# Editing a minibinder against a Chryseobacterium AcvB/VirJ hydrolase

A tryptophan on a strand near the N-terminus marks this site on an AcvB/VirJ family lysyl-phosphatidylglycerol hydrolase from Chryseobacterium, possibly shown as a single domain. The 63-residue binder lays three strands and a helix against it. Every structure and binding effect here comes from prediction rather than experiment.

Target: MMCLLWTRRLTSGIKKTPEQTSGDIENYINQQLQGRKNQKVILLGFSFGADVTPFVYNRFTPDLKSKIQKVFIMGPSKSNDFQIHLDEYFGVEPKGSLQVIPEINKMGTVPVLLIVSDFEFAHFPYYEIKLGSNYKMKHIPGNHHYGNNTKMLANFINLNL

Starting binder: MSKLIIIPDDDDDDDESGLSENLIELLEILAEALERLPSDIEIFIIFFDIDGDLDIIRIRASS

This is the structural model for those sequences.
Amino acid sequence: MMCLLWTRRLTSGIKKTPEQTSGDIENYINQQLQGRKNQKVILLGFSFGADVTPFVYNRFTPDLKSKIQKVFIMGPSKSNDFQIHLDEYFGVEPKGSLQVIPEINKMGTVPVLLIVSDFEFAHFPYYEIKLGSNYKMKHIPGNHHYGNNTKMLANFINLNL
Amino acid sequence: MSKLIIIPDDDDDDDESGLSENLIELLEILAEALERLPSDIEIFIIFFDIDGDLDIIRIRASS
């Protein structure tokens, strides 16, 4: 089987707000779905993208949200370190005004799957997530490369697609 | 073994650049998981390239 990937750079060095970033991503997704028979979407945020994903998802229109079957949040970082990066990335003051866990808690009923390595398991406060029965967390032991446990990670993702 | 094919979606001729080593490993893992993916689902991955720019990847298993 072959997996086809299309990559798109969405920024060009100009800082954008969470609203502008969400709008750009939504426009891209809608363009890619145009003309397709089935419009089912799985959204996955990886590393710093995992920290950004809740902010983007929460600002999507209801139309796009209705197409999103589930959201993977994979390898988010400790909020203190990435609050600096989130605030700086989005150009927001004061420092620390964007917090990942409270934003995750606003995601509503969409299935959310959190995947953490040993580092995030020790340092990311996943126990503060207050989503309902559609939330799952999986700790995949190992380092941030997942190389030692790639089969376990692949199996978990496959069972939840 | 699933095979990963990267197709740039813009005019940047050097667009295989910017994928971190960790992201490439994730994509290889996903390719293995995608062997069972129904053809009617689109996966979009939000990540940051090595230059700190926001990128998005669209993934589909070929029939």

A script chooses the edits, and each design is compared with the current lead, initially the starting binder. Residues belong to the binder unless marked as the target's.

## Design 1: Lys3Leu, Glu25Ser, Ala31Met

Lys3, in the opening loop, makes backbone hydrogen bonds with target Met1 and Cys3. In the helix, Glu25 grazes target His145 and Gly147, and Ala31 rests against target Cys3.

The edits are predicted to impair binding severely. No reliable pose emerges, so the cause is open, though methionine may be too large for the alanine's space.

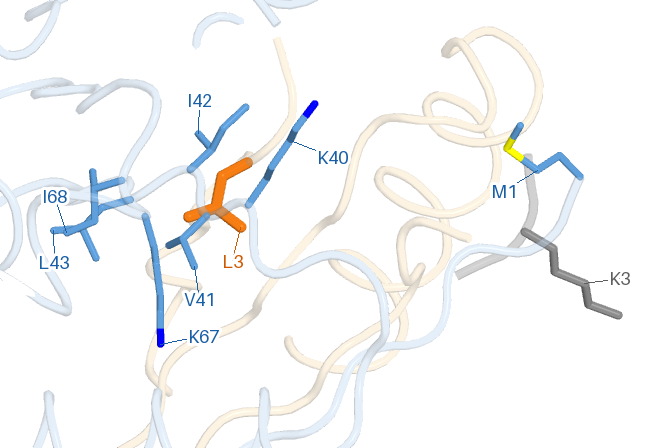
Lys3Leu overlaid on the earlier pose near target Met1, Lys40 and Ile42, with the old side chain gray, the new one orange and target residues blue. In every panel, a dashed line is a polar contact in that particular model; some don't hold up in repeat predictions, and the text doesn't count them.

## Design 2: Lys3Phe, Glu25Gln, Phe44Trp

Lys3 and Glu25 change again, along with Phe44 in the second strand. Its ring sits among target Tyr28, Ile29, Gln32 and Val41, while its backbone pairs with target Ile42 and Leu44.

Predicted binding is greatly impaired, and the binder cannot be placed with confidence. Tryptophan could overfill the pocket, but the shared changes at positions 3 and 25 are also suspects.

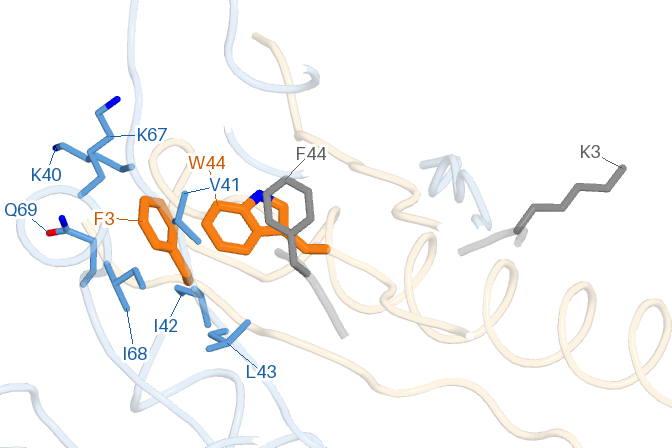
Phe44Trp and Lys3Phe overlaid on the earlier pose, with target Val41, Ile42 and Leu43.

## Design 3: Phe48Trp, Asp53Tyr, Ile59Val

Phe48, in the second strand, contacts target Phe48, Gly49, Val52 and Tyr89. In the third strand, Asp53 lies against target Arg9 and Ile59 against target Leu5.

Binding is predicted to stay about the same, and the edits are set aside. Trp48 keeps only the aromatic partners, Tyr53 additionally reaches target Thr11 and Ser12, and Val59 still meets target Leu5. These substitutions may each be tolerated, or their effects may cancel.

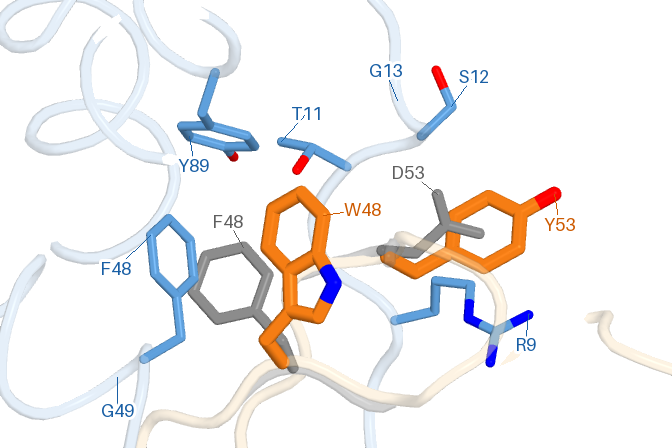
Phe48Trp and Asp53Tyr with target Arg9, Thr11, Phe48 and Tyr89.

## Design 4: Arg58Ala

Arg58, in the third strand, pairs its backbone with target Trp6, leans on that residue and hydrogen-bonds to target Gln32. Its positive charge lies near target Arg36.

This edit is predicted to improve binding, and the design becomes the current lead. Ala58 retains only the backbone bond, while Ile43 and Phe47 gain contacts with target Ile42 and Phe46, respectively, and the helix loses some packing. Relief of charge repulsion probably outweighs the lost side-chain interactions.

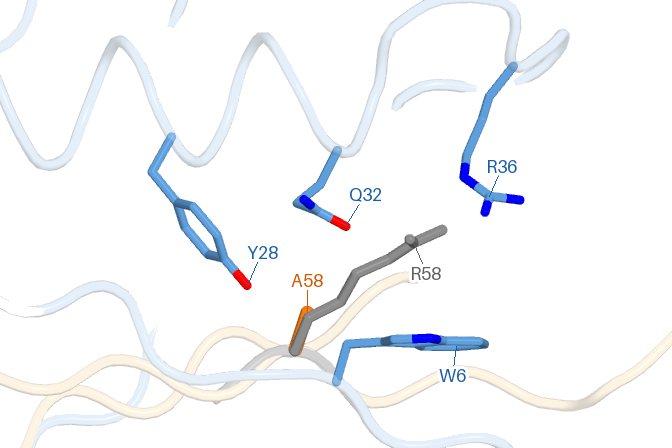
Arg58Ala with target Trp6, Tyr28, Gln32 and Arg36.

## Design 5: Glu42Val

Glu42, in the second strand, forms a salt bridge with target Arg36 and backbone bonds with target Lys40 and Ile42.

Little change in binding is predicted, so Glu42 stays. Valine loses the salt bridge but preserves the pairing. The bridge may be worth little, or valine's preference for strands may compensate.

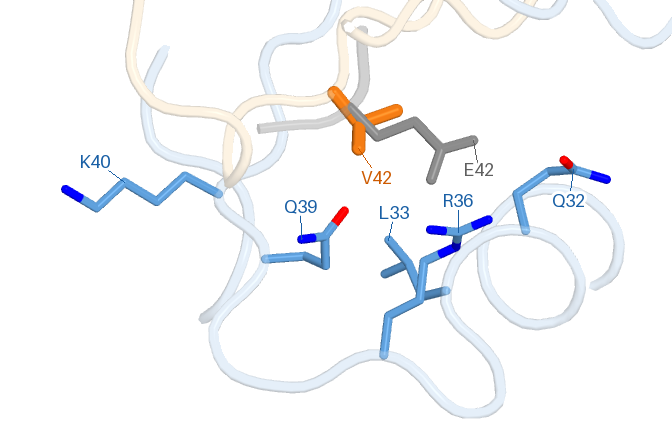
Glu42Val with target Gln32, Arg36 and Lys40.

## Design 6: Phe48Ile

Isoleucine replaces the ring that meets target Phe48, Gly49, Val52 and Tyr89.

The swap is predicted to impair binding and is dropped. Ile48 touches target Phe46 instead, the binder shifts, and Asn22 and Leu23 lose their hold on target His145 and Phe46. Since tryptophan was accommodated in design 3, this patch appears to favor a large aromatic ring over a shorter, branched side chain.

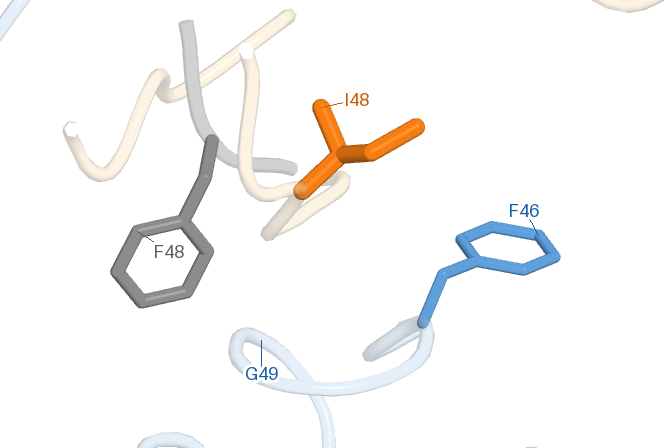
Phe48Ile with target Phe46 and Gly49, the old binder overlaid on the new pose.

## Design 7: Arg36Met, Leu37Phe, Arg60Asn

Arg36, in the helix, skims target Asn158, and Leu37 in the following loop meets target Leu161. Arg60, in the third strand, pairs with target Leu4 and lies against target Trp6 and the like-charged target Arg36.

A large impairment of binding is predicted. Met36 has no stable partner, Phe37 meets target Asn158 instead, and Asn60 keeps only its backbone bond. Lost packing at 37 or 60 could be responsible; removing a positive charge near target Arg36 seems to be no guarantee of a gain.

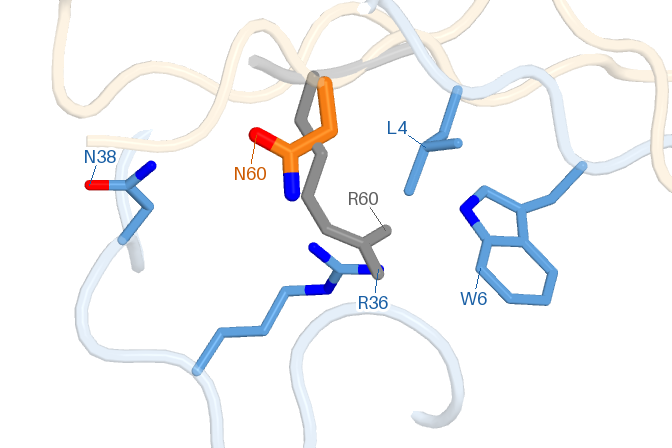
Arg60Asn with target Leu4, Trp6 and Arg36.

## Design 8: Ile5Lys, Asp40Asn, Asp55Arg

Ile5, in the first strand, touches target Met2 and pairs with target Leu5. Asp40, in a loop, hydrogen-bonds to target Asn38 and forms a salt bridge with target Lys40. Asp55, in the third strand, only brushes target Arg8, Arg9 and Leu10.

Together the edits are predicted to improve binding, and all enter the current lead. Lys5 adds packing with target Leu4 and a backbone bond to target Cys3. Asn40 trades the salt bridge for backbone-mediated bonds along target Asn38 to Lys40. Arg55 hydrogen-bonds to target Thr7 and lies along target Arg8 and Arg9, despite their charge. Better strand pairing may explain the gain, though no edit is isolated.

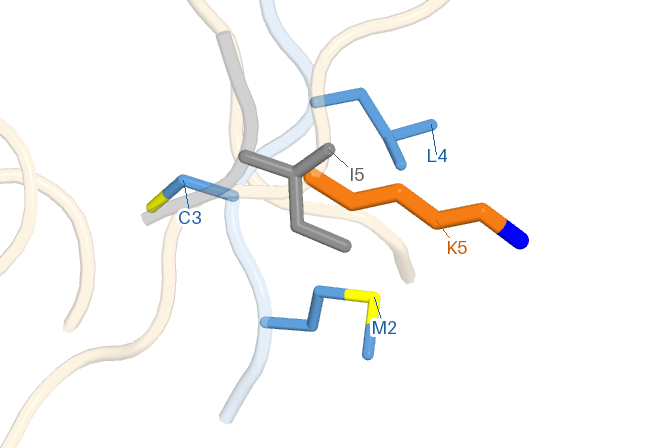
Ile5Lys with target Met2, Cys3 and Leu4.

## Design 9: Ile41Leu

Ile41, in the second strand, sits against target Lys40 and Ile42.

Leucine here is predicted to impair binding, so isoleucine remains. The partners are unchanged, although Phe47 loses target Phe46. The contacts explain little; isoleucine's beta-branching may support the strand better.

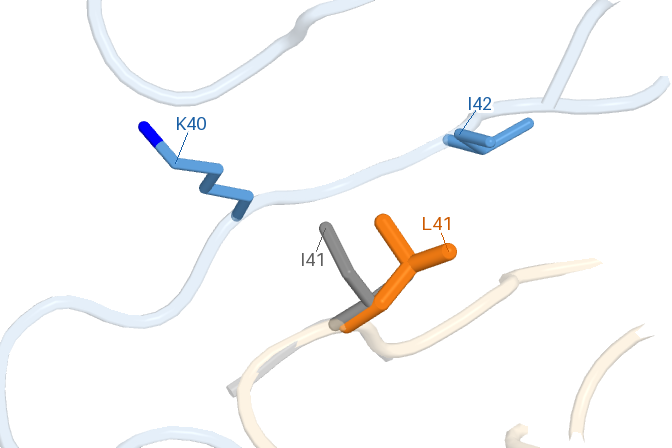
Ile41Leu with target Lys40 and Ile42.

## Design 10: Glu42Val

This edit returns on the newer lead, where Glu42 still bridges to target Arg36 and pairs with target Lys40 and Ile42.

Predicted binding is again essentially level, and the lead stands. Val42 keeps the backbone bonds, while Arg60 gains hydrogen bonds to target Gln32 and Gln39. The salt bridge again looks replaceable.

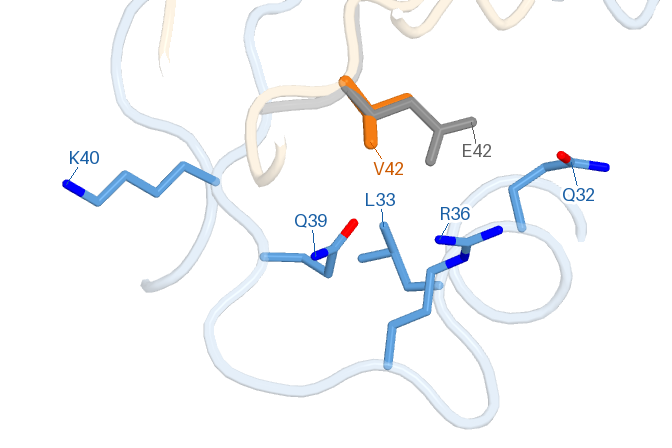
Glu42Val with target Gln32, Arg36 and Gln39.

## Design 11: Asp12Ile, Asp15Gln, Glu42Gly

Asp12 and Asp15, in the acidic loop, lightly touch target Arg9 and Thr7, respectively. Glu42 holds its salt bridge and strand pairing.

The combination is predicted to impair binding and is discarded. Neither new loop residue finds a lasting contact, and Gly42 keeps only the backbone bonds. As valine also lacks the bridge, likelier causes are glycine's flexibility within a strand or reduced negative charge near the target's arginines.

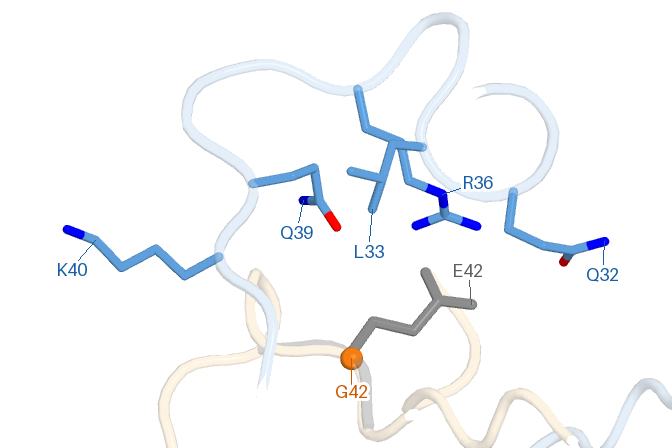
Glu42Gly with target Gln32, Arg36 and Lys40.

## Design 12: Leu23Ala, Ala58Arg, Ser62Ala

Leu23, in the helix, contacts target Phe46. Ala58 now nestles against target Trp6, Tyr28 and Gln32. Ser62, near the C-terminus, hydrogen-bonds to the backbone of target Met2 and touches target Leu4.

Impaired binding is predicted, leaving the lead in place. Ala23 loses its contact, and Ala62 keeps backbone pairing but loses the side-chain bond. Arg58 regains hydrogen bonding to target Gln32 along with its proximity to target Arg36. Renewed repulsion fits design 4, though the shortened Leu23 may contribute.

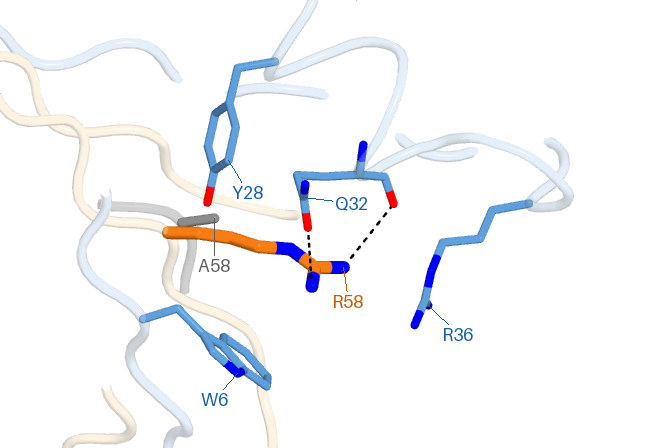
Ala58Arg with target Trp6, Tyr28, Gln32 and Arg36.

## Design 13: Glu35Gln, Ile57Ala, Ala61Lys

Glu35 in the helix and Ala61 in the third strand both touch target Met1. Ile57, in the same strand, meets target Leu5.

These edits are predicted to improve binding and are carried into the current lead. Gln35 adds a hydrogen bond to the backbone of target Met1, Lys61 maintains contact with that residue, and Ala57 largely withdraws. Elsewhere, Leu19 reaches target Thr7 and Leu30 reaches target Ile157. Glutamine's amide, a donor that glutamate lacks, may help, but the credit cannot be divided.

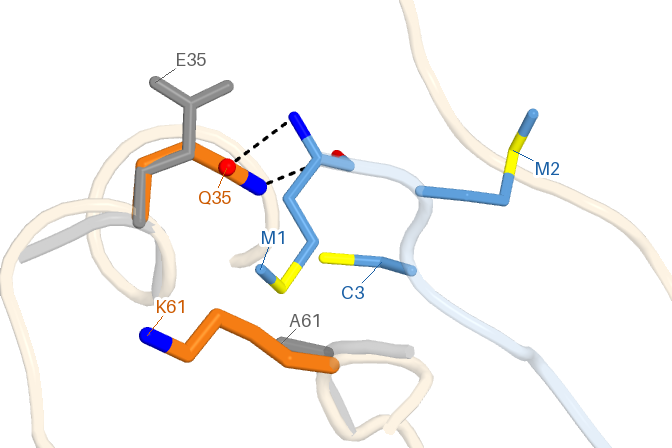
Ala61Lys and Glu35Gln with target Met1, Met2 and Cys3.

## Design 14: Gln35Met, Phe44Pro, Ile46Ala

Gln35 bonds to target Met1, and Phe44 occupies its pocket by target Tyr28 and Ile29. Ile46 contacts target Ile25, Leu43 and Gly49 while pairing with target Leu44 and Phe46.

Binding is predicted to be sharply impaired, with no dependable pose. Proline lacks the backbone NH used in strand pairing, and two large hydrophobic side chains disappear together, which plausibly undoes the second strand's grip.

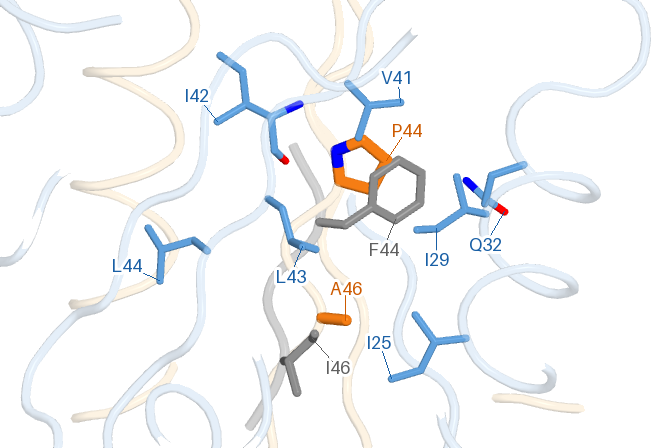
Ile46Ala and Phe44Pro overlaid on the earlier pose, with target Ile25, Ile29, Val41 and Leu44.

## Design 15: Leu19Phe, Asn22Glu, Ser62Ala

Leu19, just before the helix, touches target Thr7. Asn22, within it, hydrogen-bonds to target His145, and Ser62 bonds to target Met2.

The prediction shows no appreciable change in binding, and the lead is retained. Phe19 adds target Leu5, Glu22 exchanges its hydrogen bond for contact with target Phe46, and Ala62 remains paired. Extra packing may offset the lost polar bonds.

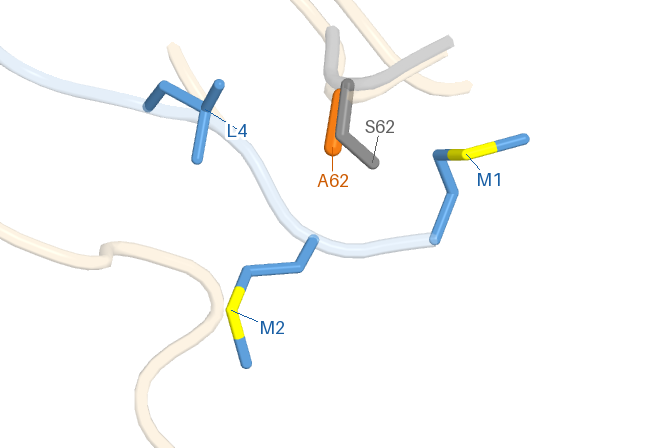
Ser62Ala with target Met1, Met2 and Leu4.

## Design 16: Leu4Ile, Glu42Val, Ile45Val

Leu4, in the first strand, grazes target Met2, Cys3 and Leu5. Glu42 now hydrogen-bonds to target Gln32, and Ile45, in the second strand, lies against target Leu44.

Predicted binding holds roughly steady, so none of the edits is kept. Ile4 settles against target Leu5, Val42 keeps only its pairing, and Val45 loosens its contact. All are beta-branched, which probably preserves the strands.

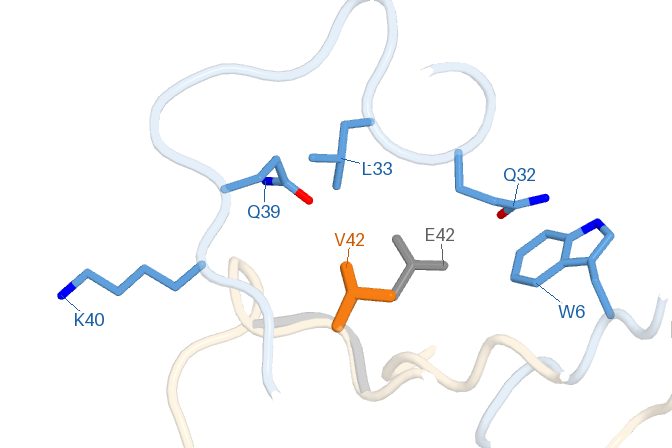
Glu42Val with target Trp6, Gln32 and Lys40.

## The best design and what the target favors

Design 13 is the overall best, with a confidently modelled interface and far better predicted binding than the start. It carries Ile5Lys, Glu35Gln, Asp40Asn, Asp55Arg, Ile57Ala, Arg58Ala and Ala61Lys.

Final binder: MSKLKIIPDDDDDDDESGLSENLIELLEILAEALQRLPSNIEIFIIFFDIDGDLRIAAIRKSS

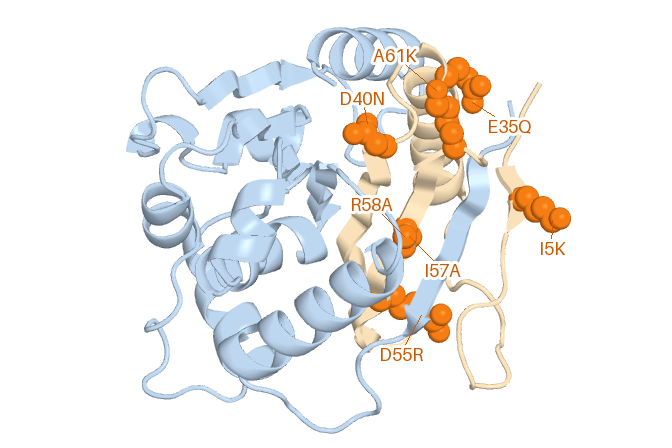
The final complex, with the target pale blue, the binder pale orange and side chains that differ from the start as orange spheres.

The predictions favor extensive backbone pairing: the binder's first and third strands flank the target's N-terminal strand, and its second runs along target Lys40 to Phe46. Strand-friendly residues suit these stretches, including isoleucine over leucine at 41 and either glutamate or valine at 42.

Hydrophobic side chains appear to carry the rest. Phe44 and Ile46 sit against the target helix bearing Ile25, Tyr28 and Ile29, and position 48 prefers an aromatic ring by target Phe48 and Tyr89. Leu23, Leu26, Ile29, Leu30 and Leu37 cover the surface from target Phe46 to Leu161. Beside target Trp6 and Arg36, position 58 favors small, neutral alanine, while Arg60 is worth retaining. Lys5, Gln35, Asn40, Arg55, Ala57 and Lys61 are supported only in their combinations.

The predictions argue against arginine at 58, isoleucine at 48 and leucine at 41. With less certainty, because other edits accompanied them, they also discourage glycine or proline in the second strand, resizing Phe44, shrinking Leu23 or Ile46, and placing large hydrophobic residues at 3 or 31.